Client: A tryptophan sits on a strand in my target site, on an integron gene cassette protein from Pirellulaceae.

The target sequence: MAETTTYFAAHSAASFDDVCTALRLRYGLPEFVVDWHDSWQYGSASTDDLWLNVTRAENNSAIETWMDQCPAGVNWQIIARFETEPADLVALLAVSLGSEPQRFQTNTG

My starting antibody Fv: VH: QVQLQESGPGLVKPSETLSLTCSVSGGSVSGAAWTWIRQPPGKGLEWVGYIEGDGSTNYNPSLKSRITISVAPSKNHFSLELTSMTAADTAVYYCARVGHLSEVSFDYWGQGTLVTVSS VL: DIVMTQSPVSLPVTPGEPASISCNSSQSLQDSVRIYNLDWYLQKPGQSPKLMIYLADIRFFGVPDRFSGSGSGTDFTLKISRVEAEDVGVYYCMQSLQDPFTFGPGTRVDIK

The two are predicted to dock like this:
Amino acid sequence: MAETTTYFAAHSAASFDDVCTALRLRYGLPEFVVDWHDSWQYGSASTDDLWLNVTRAENNSAIETWMDQCPAGVNWQIIARFETEPADLVALLAVSLGSEPQRFQTNTG
Amino acid sequence: QVQLQESGPGLVKPSETLSLTCSVSGGSVSGAAWTWIRQPPGKGLEWVGYIEGDGSTNYNPSLKSRITISVAPSKNHFSLELTSMTAADTAVYYCARVGHLSEVSFDYWGQGTLVTVSS
Amino acid sequence: DIVMTQSPVSLPVTPGEPASISCNSSQSLQDSVRIYNLDWYLQKPGQSPKLMIYLADIRFFGVPDRFSGSGSGTDFTLKISRVEAEDVGVYYCMQSLQDPFTFGPGTRVDIK
């Protein structure tokens, strides 16, 4: 099975820690390894079946300026890598963020 | 915004010990991981070692017996000591921050400082 | 130690044309969670290296979309879709799967 990497974007005032906690508890992930770079806060976590990276930026335009299909006006990027997409991933992101995530790039390796 | 600056002597005599310091601004040296990387003139990059926020260290085995990396939280610095210097150790030395994008990624770099080993 | 190799050693390019750089590792860089611990760095003339791509194919913050990474296992590629003058420098791959972390020897990209 080829693995898939999917990029989601959203605009949301949700708490970084709350989103990471919701994902962790739902998918049985270990604690996110959290760090930052400039105005981006990010964290990643994985199991054998799923790798997630979650990034929240202070500046909406920072994300859209370096991702070619990225929607305008977003301050969240979520990257998911899997063989089979979890059926509830989009719904969980929408609930956690309080806004509908936009899938904007998918790569299959 | 985190910035890193290397300092130390540009010239070291053979068999002497190199001491370099990296000053960290715009962030705390405590609780983060830090690394040294070197580049002989006109050549590629070699990882020297790193120190984690808890003080644990990991050194390149090719240099391990000669390396000490340490942190001085009160000055917001971390440092490299490399003993028994030879001409093969002539290089630009970079300090960098260890980010957690891949297992290890180097996401902030200092400008580099040239250290020449010469009699 | 994981040995990293790169080709070509030197890559002269005409501005606006694509460039492609290969990196190979002596063993698979896949860890147990189906990710590849392979970074790409650019060292522009007179500057320190800068992170460009991590996990083989994910662009670092602020890196223009003309840069892309691909590959799996032991074979990895960095592509620049349209080279610009500011892209000149030496590109290094680096593995962080296991100690010691090791860099490839570099690929020099120049304007011809």

Consultant: That is Trp51, against which L:Ile35, L:Leu55 and L:Ile58 pack. H: and L: mark the antibody's heavy and light chains, each numbered sequentially; unprefixed residues are the target's. Every structure and binding effect here is computed rather than measured.

Client: Does H:D107N/L:I35V/L:F61W damage binding?

Consultant: It does; predicted binding suffers greatly. Originally, H:Asp107 hydrogen-bonds to His37, L:Ile35 meets Trp51, and L:Phe61 nestles among His37, Trp40, Tyr42, Thr55 and Trp66. Tryptophan might crowd that pocket, but this design has no reliable placement. The start remains our reference.

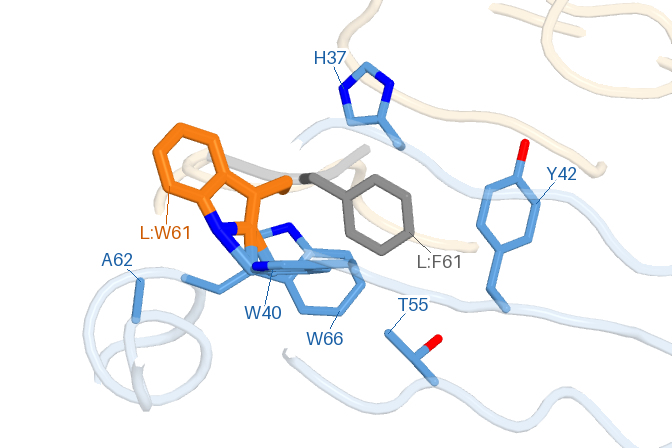
L:F61W near His37, Trp40, Tyr42 and Trp66, with the old side chain gray, the new orange and target residues blue. Dashes in these pictures mark polar contacts in a single prediction; a bond that most other predictions lack is treated as absent in the text.

Client: Is L:R34S/L:L55M/L:F61D a stronger binder?

Consultant: No, it is predicted to be far weaker, and its docking is uncertain. Serine cannot keep L:Arg34's salt bridge to Glu3, and aspartate probably suits the aromatic pocket poorly.

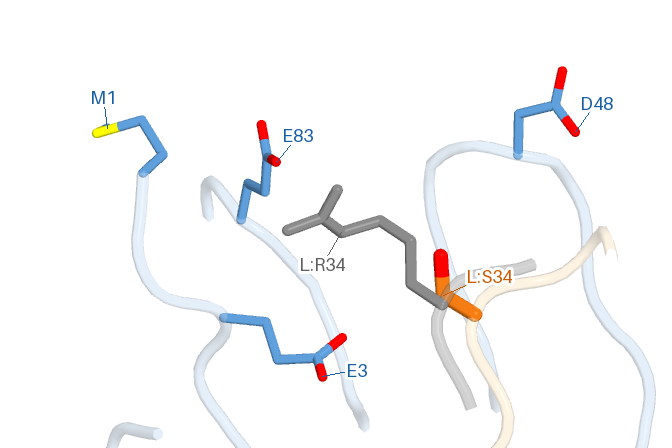
L:R34S near Glu3, overlaid on the earlier design's pose.

Client: Could L:L55F give a tighter hold?

Consultant: No, the modelled hold is looser. Both side chains pack against Trp51 from CDR-L2, so contacts don't explain it; the ring may be too bulky.

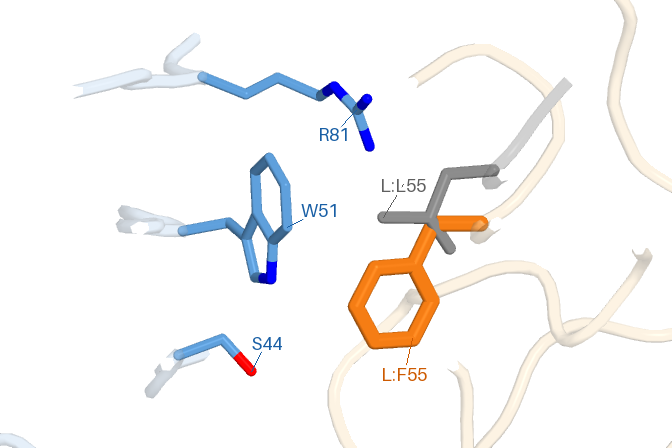
L:L55F beside Trp51 and Arg81.

Client: Assess whether L:L55M/L:F60Y/L:F61L harms binding.

Consultant: It does, severely, in the prediction. The original residues cover Trp51, His37 and the aromatic pocket, but no trustworthy complex emerges to show which substitution matters.

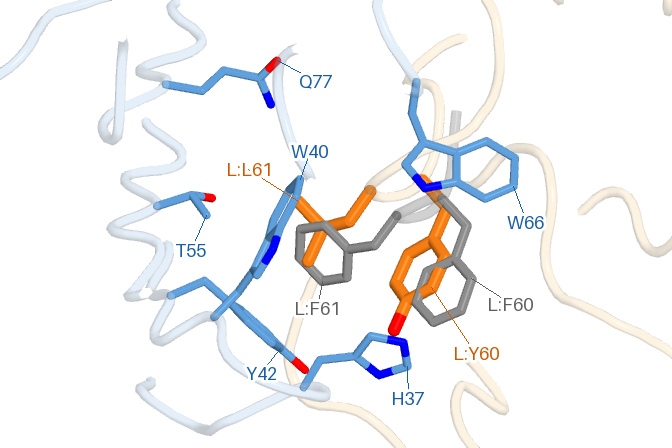
L:F61L and L:F60Y near His37, Trp40 and Trp66.

Client: Is H:H100N/L:R59K/L:F61L stronger than the reference?

Consultant: No, it is computed as equivalent and isn't kept. H:Asn100 still meets Val33, L:Lys59 hydrogen-bonds to Trp66's backbone, and L:Leu61 retains the pocket's aromatic contacts. Leucine is tolerable here, casting suspicion on the previous design's other substitutions.

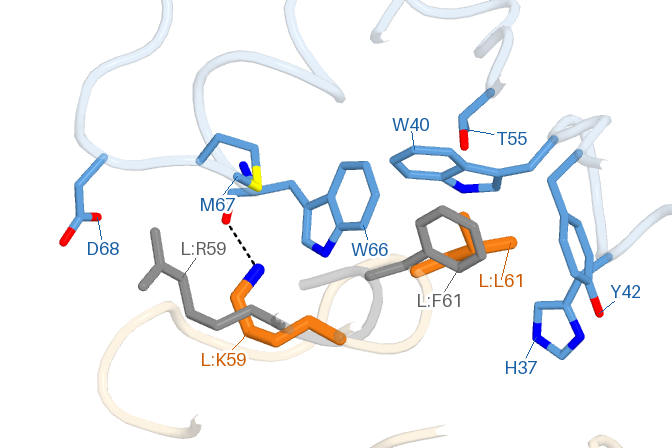
L:F61L and L:R59K near Trp40, Tyr42 and Trp66.

Client: Could L:I35L/L:L55F/L:I58L tighten the grip?

Consultant: No, the predicted grip is much looser. All still touch Trp51, but L:Leu58 loses isoleucine's contact with Ile79, perhaps compounding the already unfavorable L:L55F.

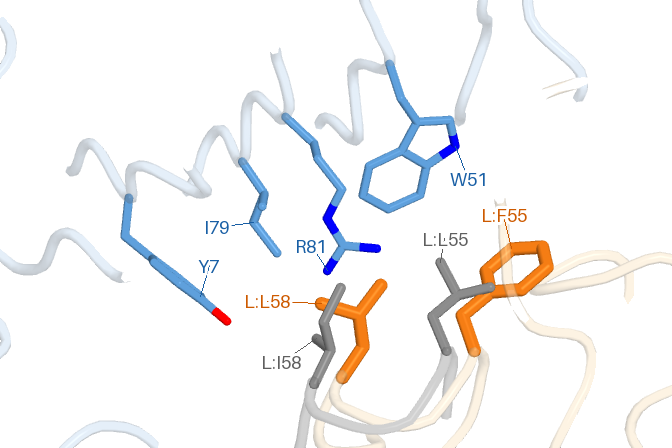
L:I58L and L:L55F near Trp51 and Ile79.

Client: Does L:R34L damage binding?

Consultant: It doesn't; predicted binding improves, making this the reference. In CDR-L1, arginine's salt bridge with Glu3 gives way to leucine packing against Glu3, Asp49, Leu50, Trp51, Arg81 and Phe82, plus a backbone hydrogen bond to Arg81. Snug packing apparently outweighs the charge pair.

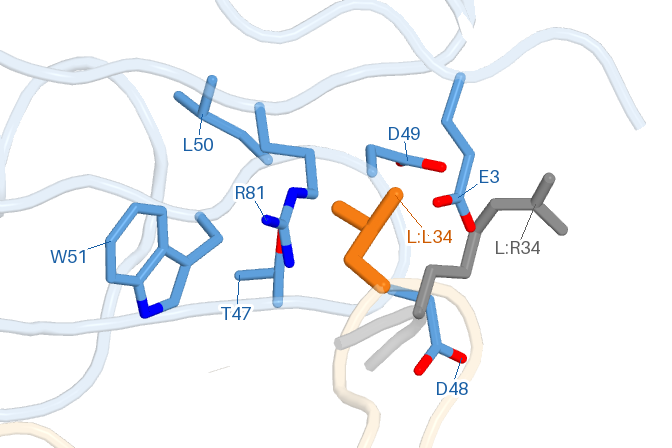
L:R34L among Glu3, Asp49, Leu50, Trp51 and Arg81.

Client: Is H:G99A/H:H100N/L:I35L a stronger binder?

Consultant: Yes, stronger as modelled, and it becomes the reference. In CDR-H3, H:Ala99 only grazes the target, while H:Asn100 keeps Val33, drops histidine's Tyr42 contact and bonds to Asp35 through its own backbone. L:Leu35 stays on Trp51, which gains a hydrogen bond from H:Ser102. No substitution earns the credit alone.

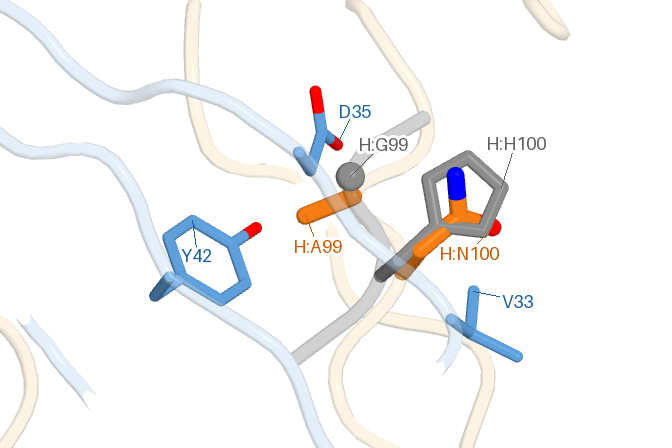
H:H100N and H:G99A near Val33, Asp35 and Tyr42.

Client: Could L:V33K give a tighter hold?

Consultant: No, the expected hold stays similar. Lysine keeps valine's packing against Asp48 and adds a salt bridge to Asp49, perhaps too exposed to water to pay off. The reference stands.

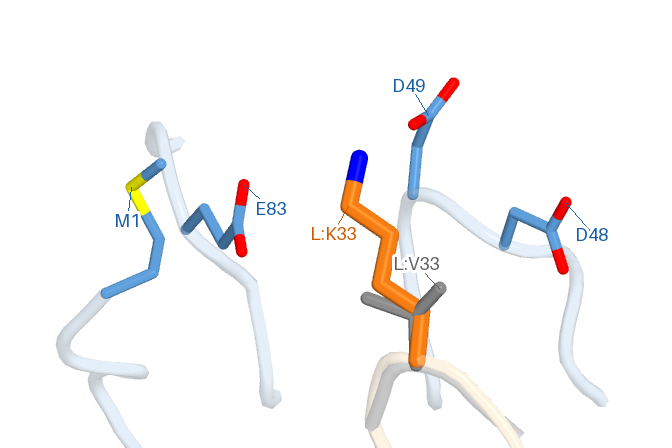
L:V33K beside Asp48 and Asp49.

Client: Assess whether H:S102D/L:R59Q/L:L97V hurts binding.

Consultant: It doesn't; computed binding is stable, and the reference stays. H:Asp102 hydrogen-bonds to Ser44 as well as Trp51, L:Gln59 loses arginine's bond to Gln105, and L:Val97 remains off the interface.

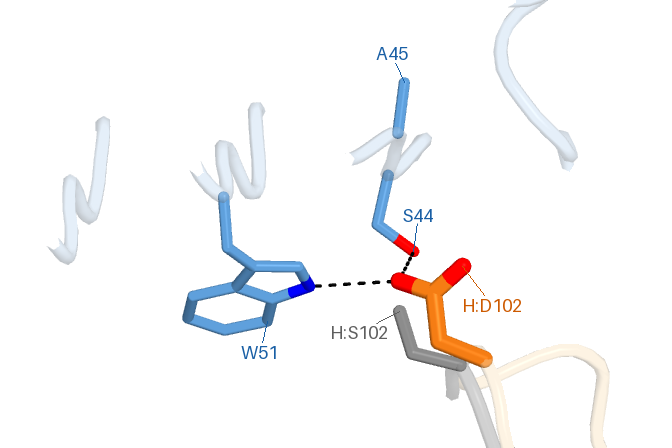
H:S102D near Ser44 and Trp51.

Client: Is L:D31K/L:V33K/L:R59Q stronger than the reference?

Consultant: Yes, it is predicted to be stronger and carries forward. Local contacts hardly explain why: L:Lys31 has no steady partner, L:Lys33 still meets Asp48, and L:Gln59 gives up Gln105. Added positive charge may suit the acidic Asp48–Asp49 loop. Elsewhere, H:Val2, H:Arg97 and H:Tyr108 gain packing against Trp36.

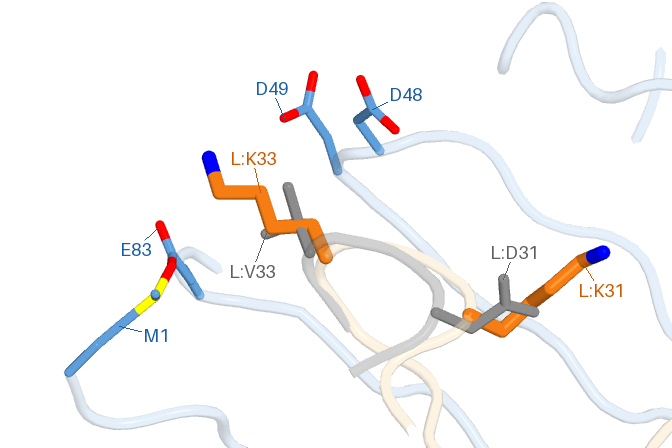
L:V33K and L:D31K near Asp48, Asp49 and Glu83.

Client: Could H:V98I/H:E103S/L:Q59R tighten the grip?

Consultant: No, the modelled grip is similar, so the reference holds. L:Arg59 bonds to Gln105 and Tyr7, while neither heavy-chain substitution makes lasting contact. Some Trp36 packing disappears, possibly offsetting the gain.

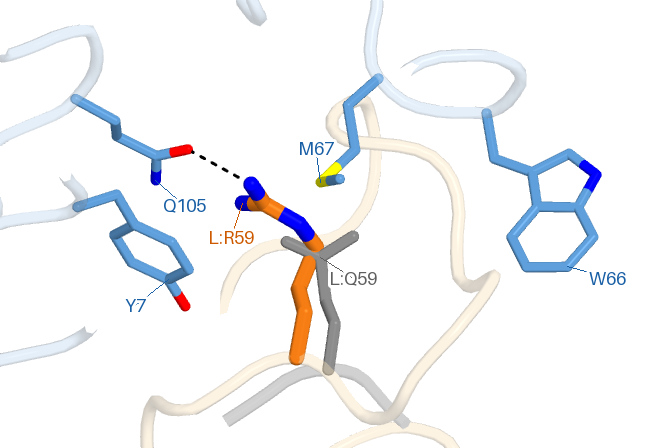
L:Q59R near Tyr7 and Gln105.

Client: Does H:R97Q damage binding?

Consultant: It does; predicted binding suffers. Arginine forms a salt bridge with Asp35, rests against Trp36 and hydrogen-bonds to its backbone. Shorter, neutral glutamine merely brushes Asp35, suggesting that reach and charge matter here.

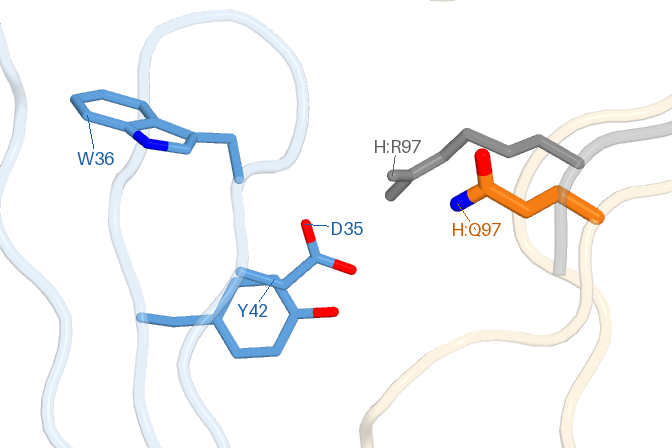
H:R97Q beside Asp35 and Trp36.

Client: Is H:D107S/L:L34H/L:F60Y a stronger binder?

Consultant: No, far weaker by prediction. H:Ser107 loses aspartate's hold on His37, although L:Tyr60 adds a hydrogen bond there and L:His34 bonds to Glu3 and Asp48's backbone. Those additions apparently fail to compensate, though blame can't be apportioned.

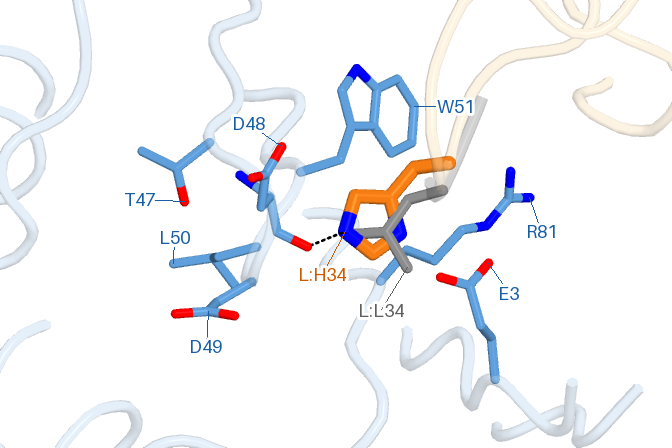
L:L34H among Glu3, Asp48, Trp51 and Arg81.

Client: Could H:S56G give a tighter hold?

Consultant: No, the computed hold stays similar. Neither residue at this CDR-H2 position engages the target, and the substitution is dropped.

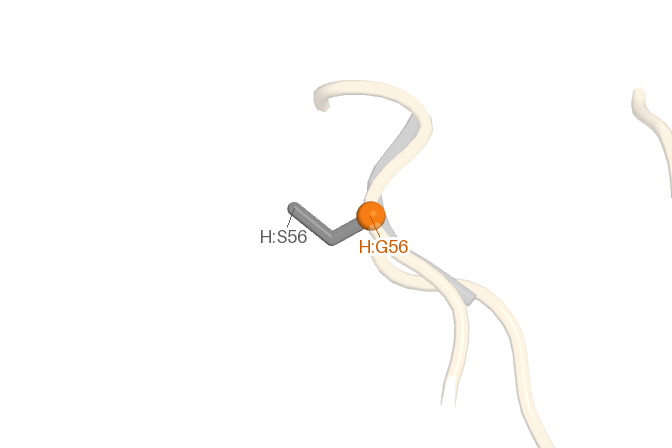
H:S56G, with no target residue close enough to draw.

Client: Assess whether L:L34M harms binding.

Consultant: It doesn't; predicted binding is stable. Methionine reproduces leucine's packing and backbone bond to Arg81, so either nonpolar chain seems to fit. The reference keeps leucine.

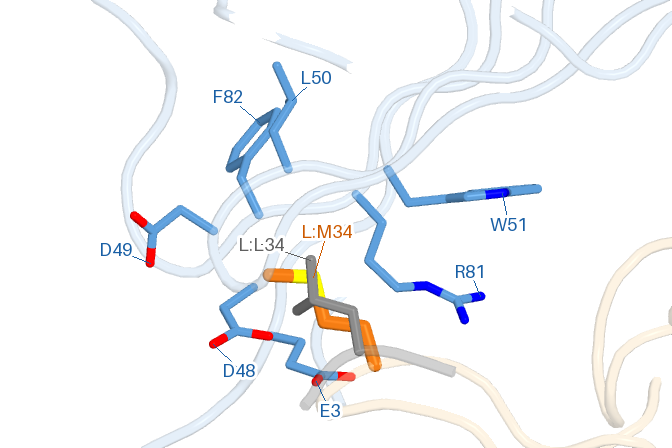
L:L34M among Glu3, Leu50, Arg81 and Phe82.

Client: Is H:L101R/H:Y108M/L:Q59D stronger than the reference?

Consultant: No, it is modelled as far weaker. H:Arg101 loses leucine's packing against Tyr42. H:Met108 still touches His37 but lacks tyrosine's Trp36 contact and hydrogen bonds to His37 and Asp38. L:Asp59 stays peripheral, so the CDR-H3 losses look likelier causes.

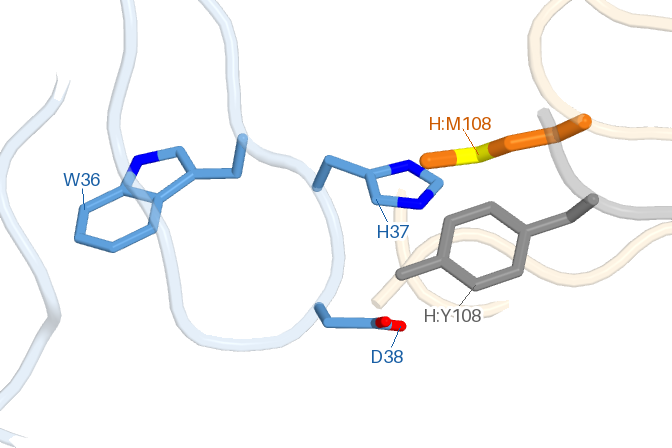
H:Y108M beside Trp36, His37 and Asp38.

Client: Could H:L101Y/H:Y108K/L:K33N tighten the grip?

Consultant: No, the expected grip is much looser. H:Tyr101 keeps Tyr42 and L:Asn33 keeps Asp48. H:Lys108 trades tyrosine's hydrogen bonds and Trp36 packing for a salt bridge to Asp38, while H:Arg97 loses its bridge to Asp35. That seems a poor exchange.

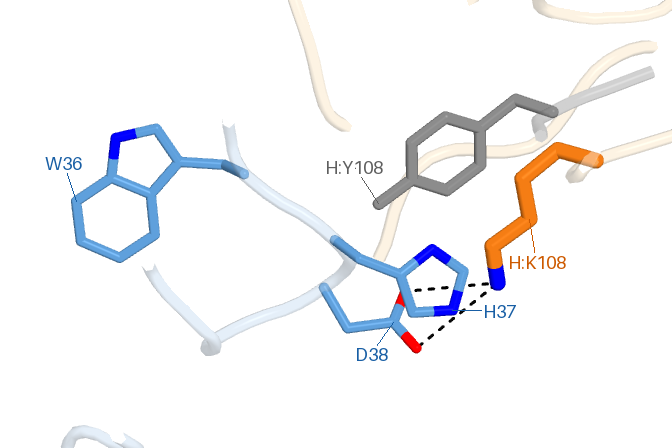
H:Y108K beside Trp36, His37 and Asp38.

Client: Which design comes out best?

Consultant: The one carrying H:G99A/H:H100N/L:D31K/L:V33K/L:R34L/L:I35L/L:R59Q, predicted to bind far better than the start, with a confidently modelled interface.

Its sequence: VH: QVQLQESGPGLVKPSETLSLTCSVSGGSVSGAAWTWIRQPPGKGLEWVGYIEGDGSTNYNPSLKSRITISVAPSKNHFSLELTSMTAADTAVYYCARVANLSEVSFDYWGQGTLVTVSS VL: DIVMTQSPVSLPVTPGEPASISCNSSQSLQKSKLLYNLDWYLQKPGQSPKLMIYLADIQFFGVPDRFSGSGSGTDFTLKISRVEAEDVGVYYCMQSLQDPFTFGPGTRVDIK

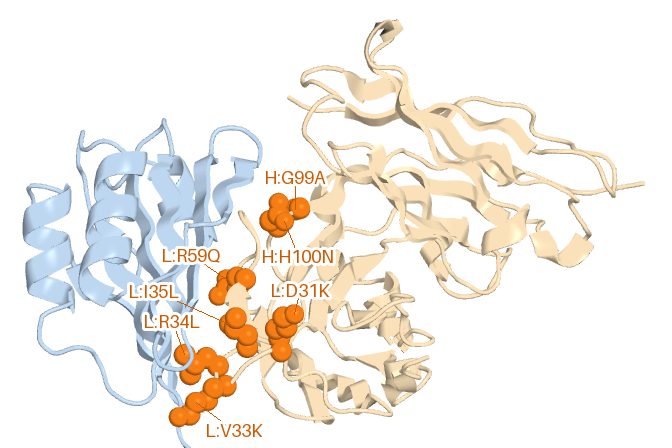
The final complex, with the target pale blue, the binder pale orange and side chains differing from the start as orange spheres.

Client: What does this target want from a binder?

Consultant: Along Asp35 to Asp38, the predictions favor H:Arg97's long, positive side chain, H:Asp107's hydrogen-bonding carboxylate and H:Tyr108's ring and hydroxyl, though only the arginine is tested alone. They favor leucine or methionine at L:34, aliphatic residues at L:35, L:55 and L:58 around Trp51, and phenylalanine, or possibly leucine, at L:61 in the aromatic pocket. Positive charge near the acidic loop may help in combination.

They argue against phenylalanine at L:55 and, from combined substitutions only, tryptophan or aspartate at L:61. Above all, they discourage giving up the CDR-H3 contacts for new salt bridges or hydrogen bonds.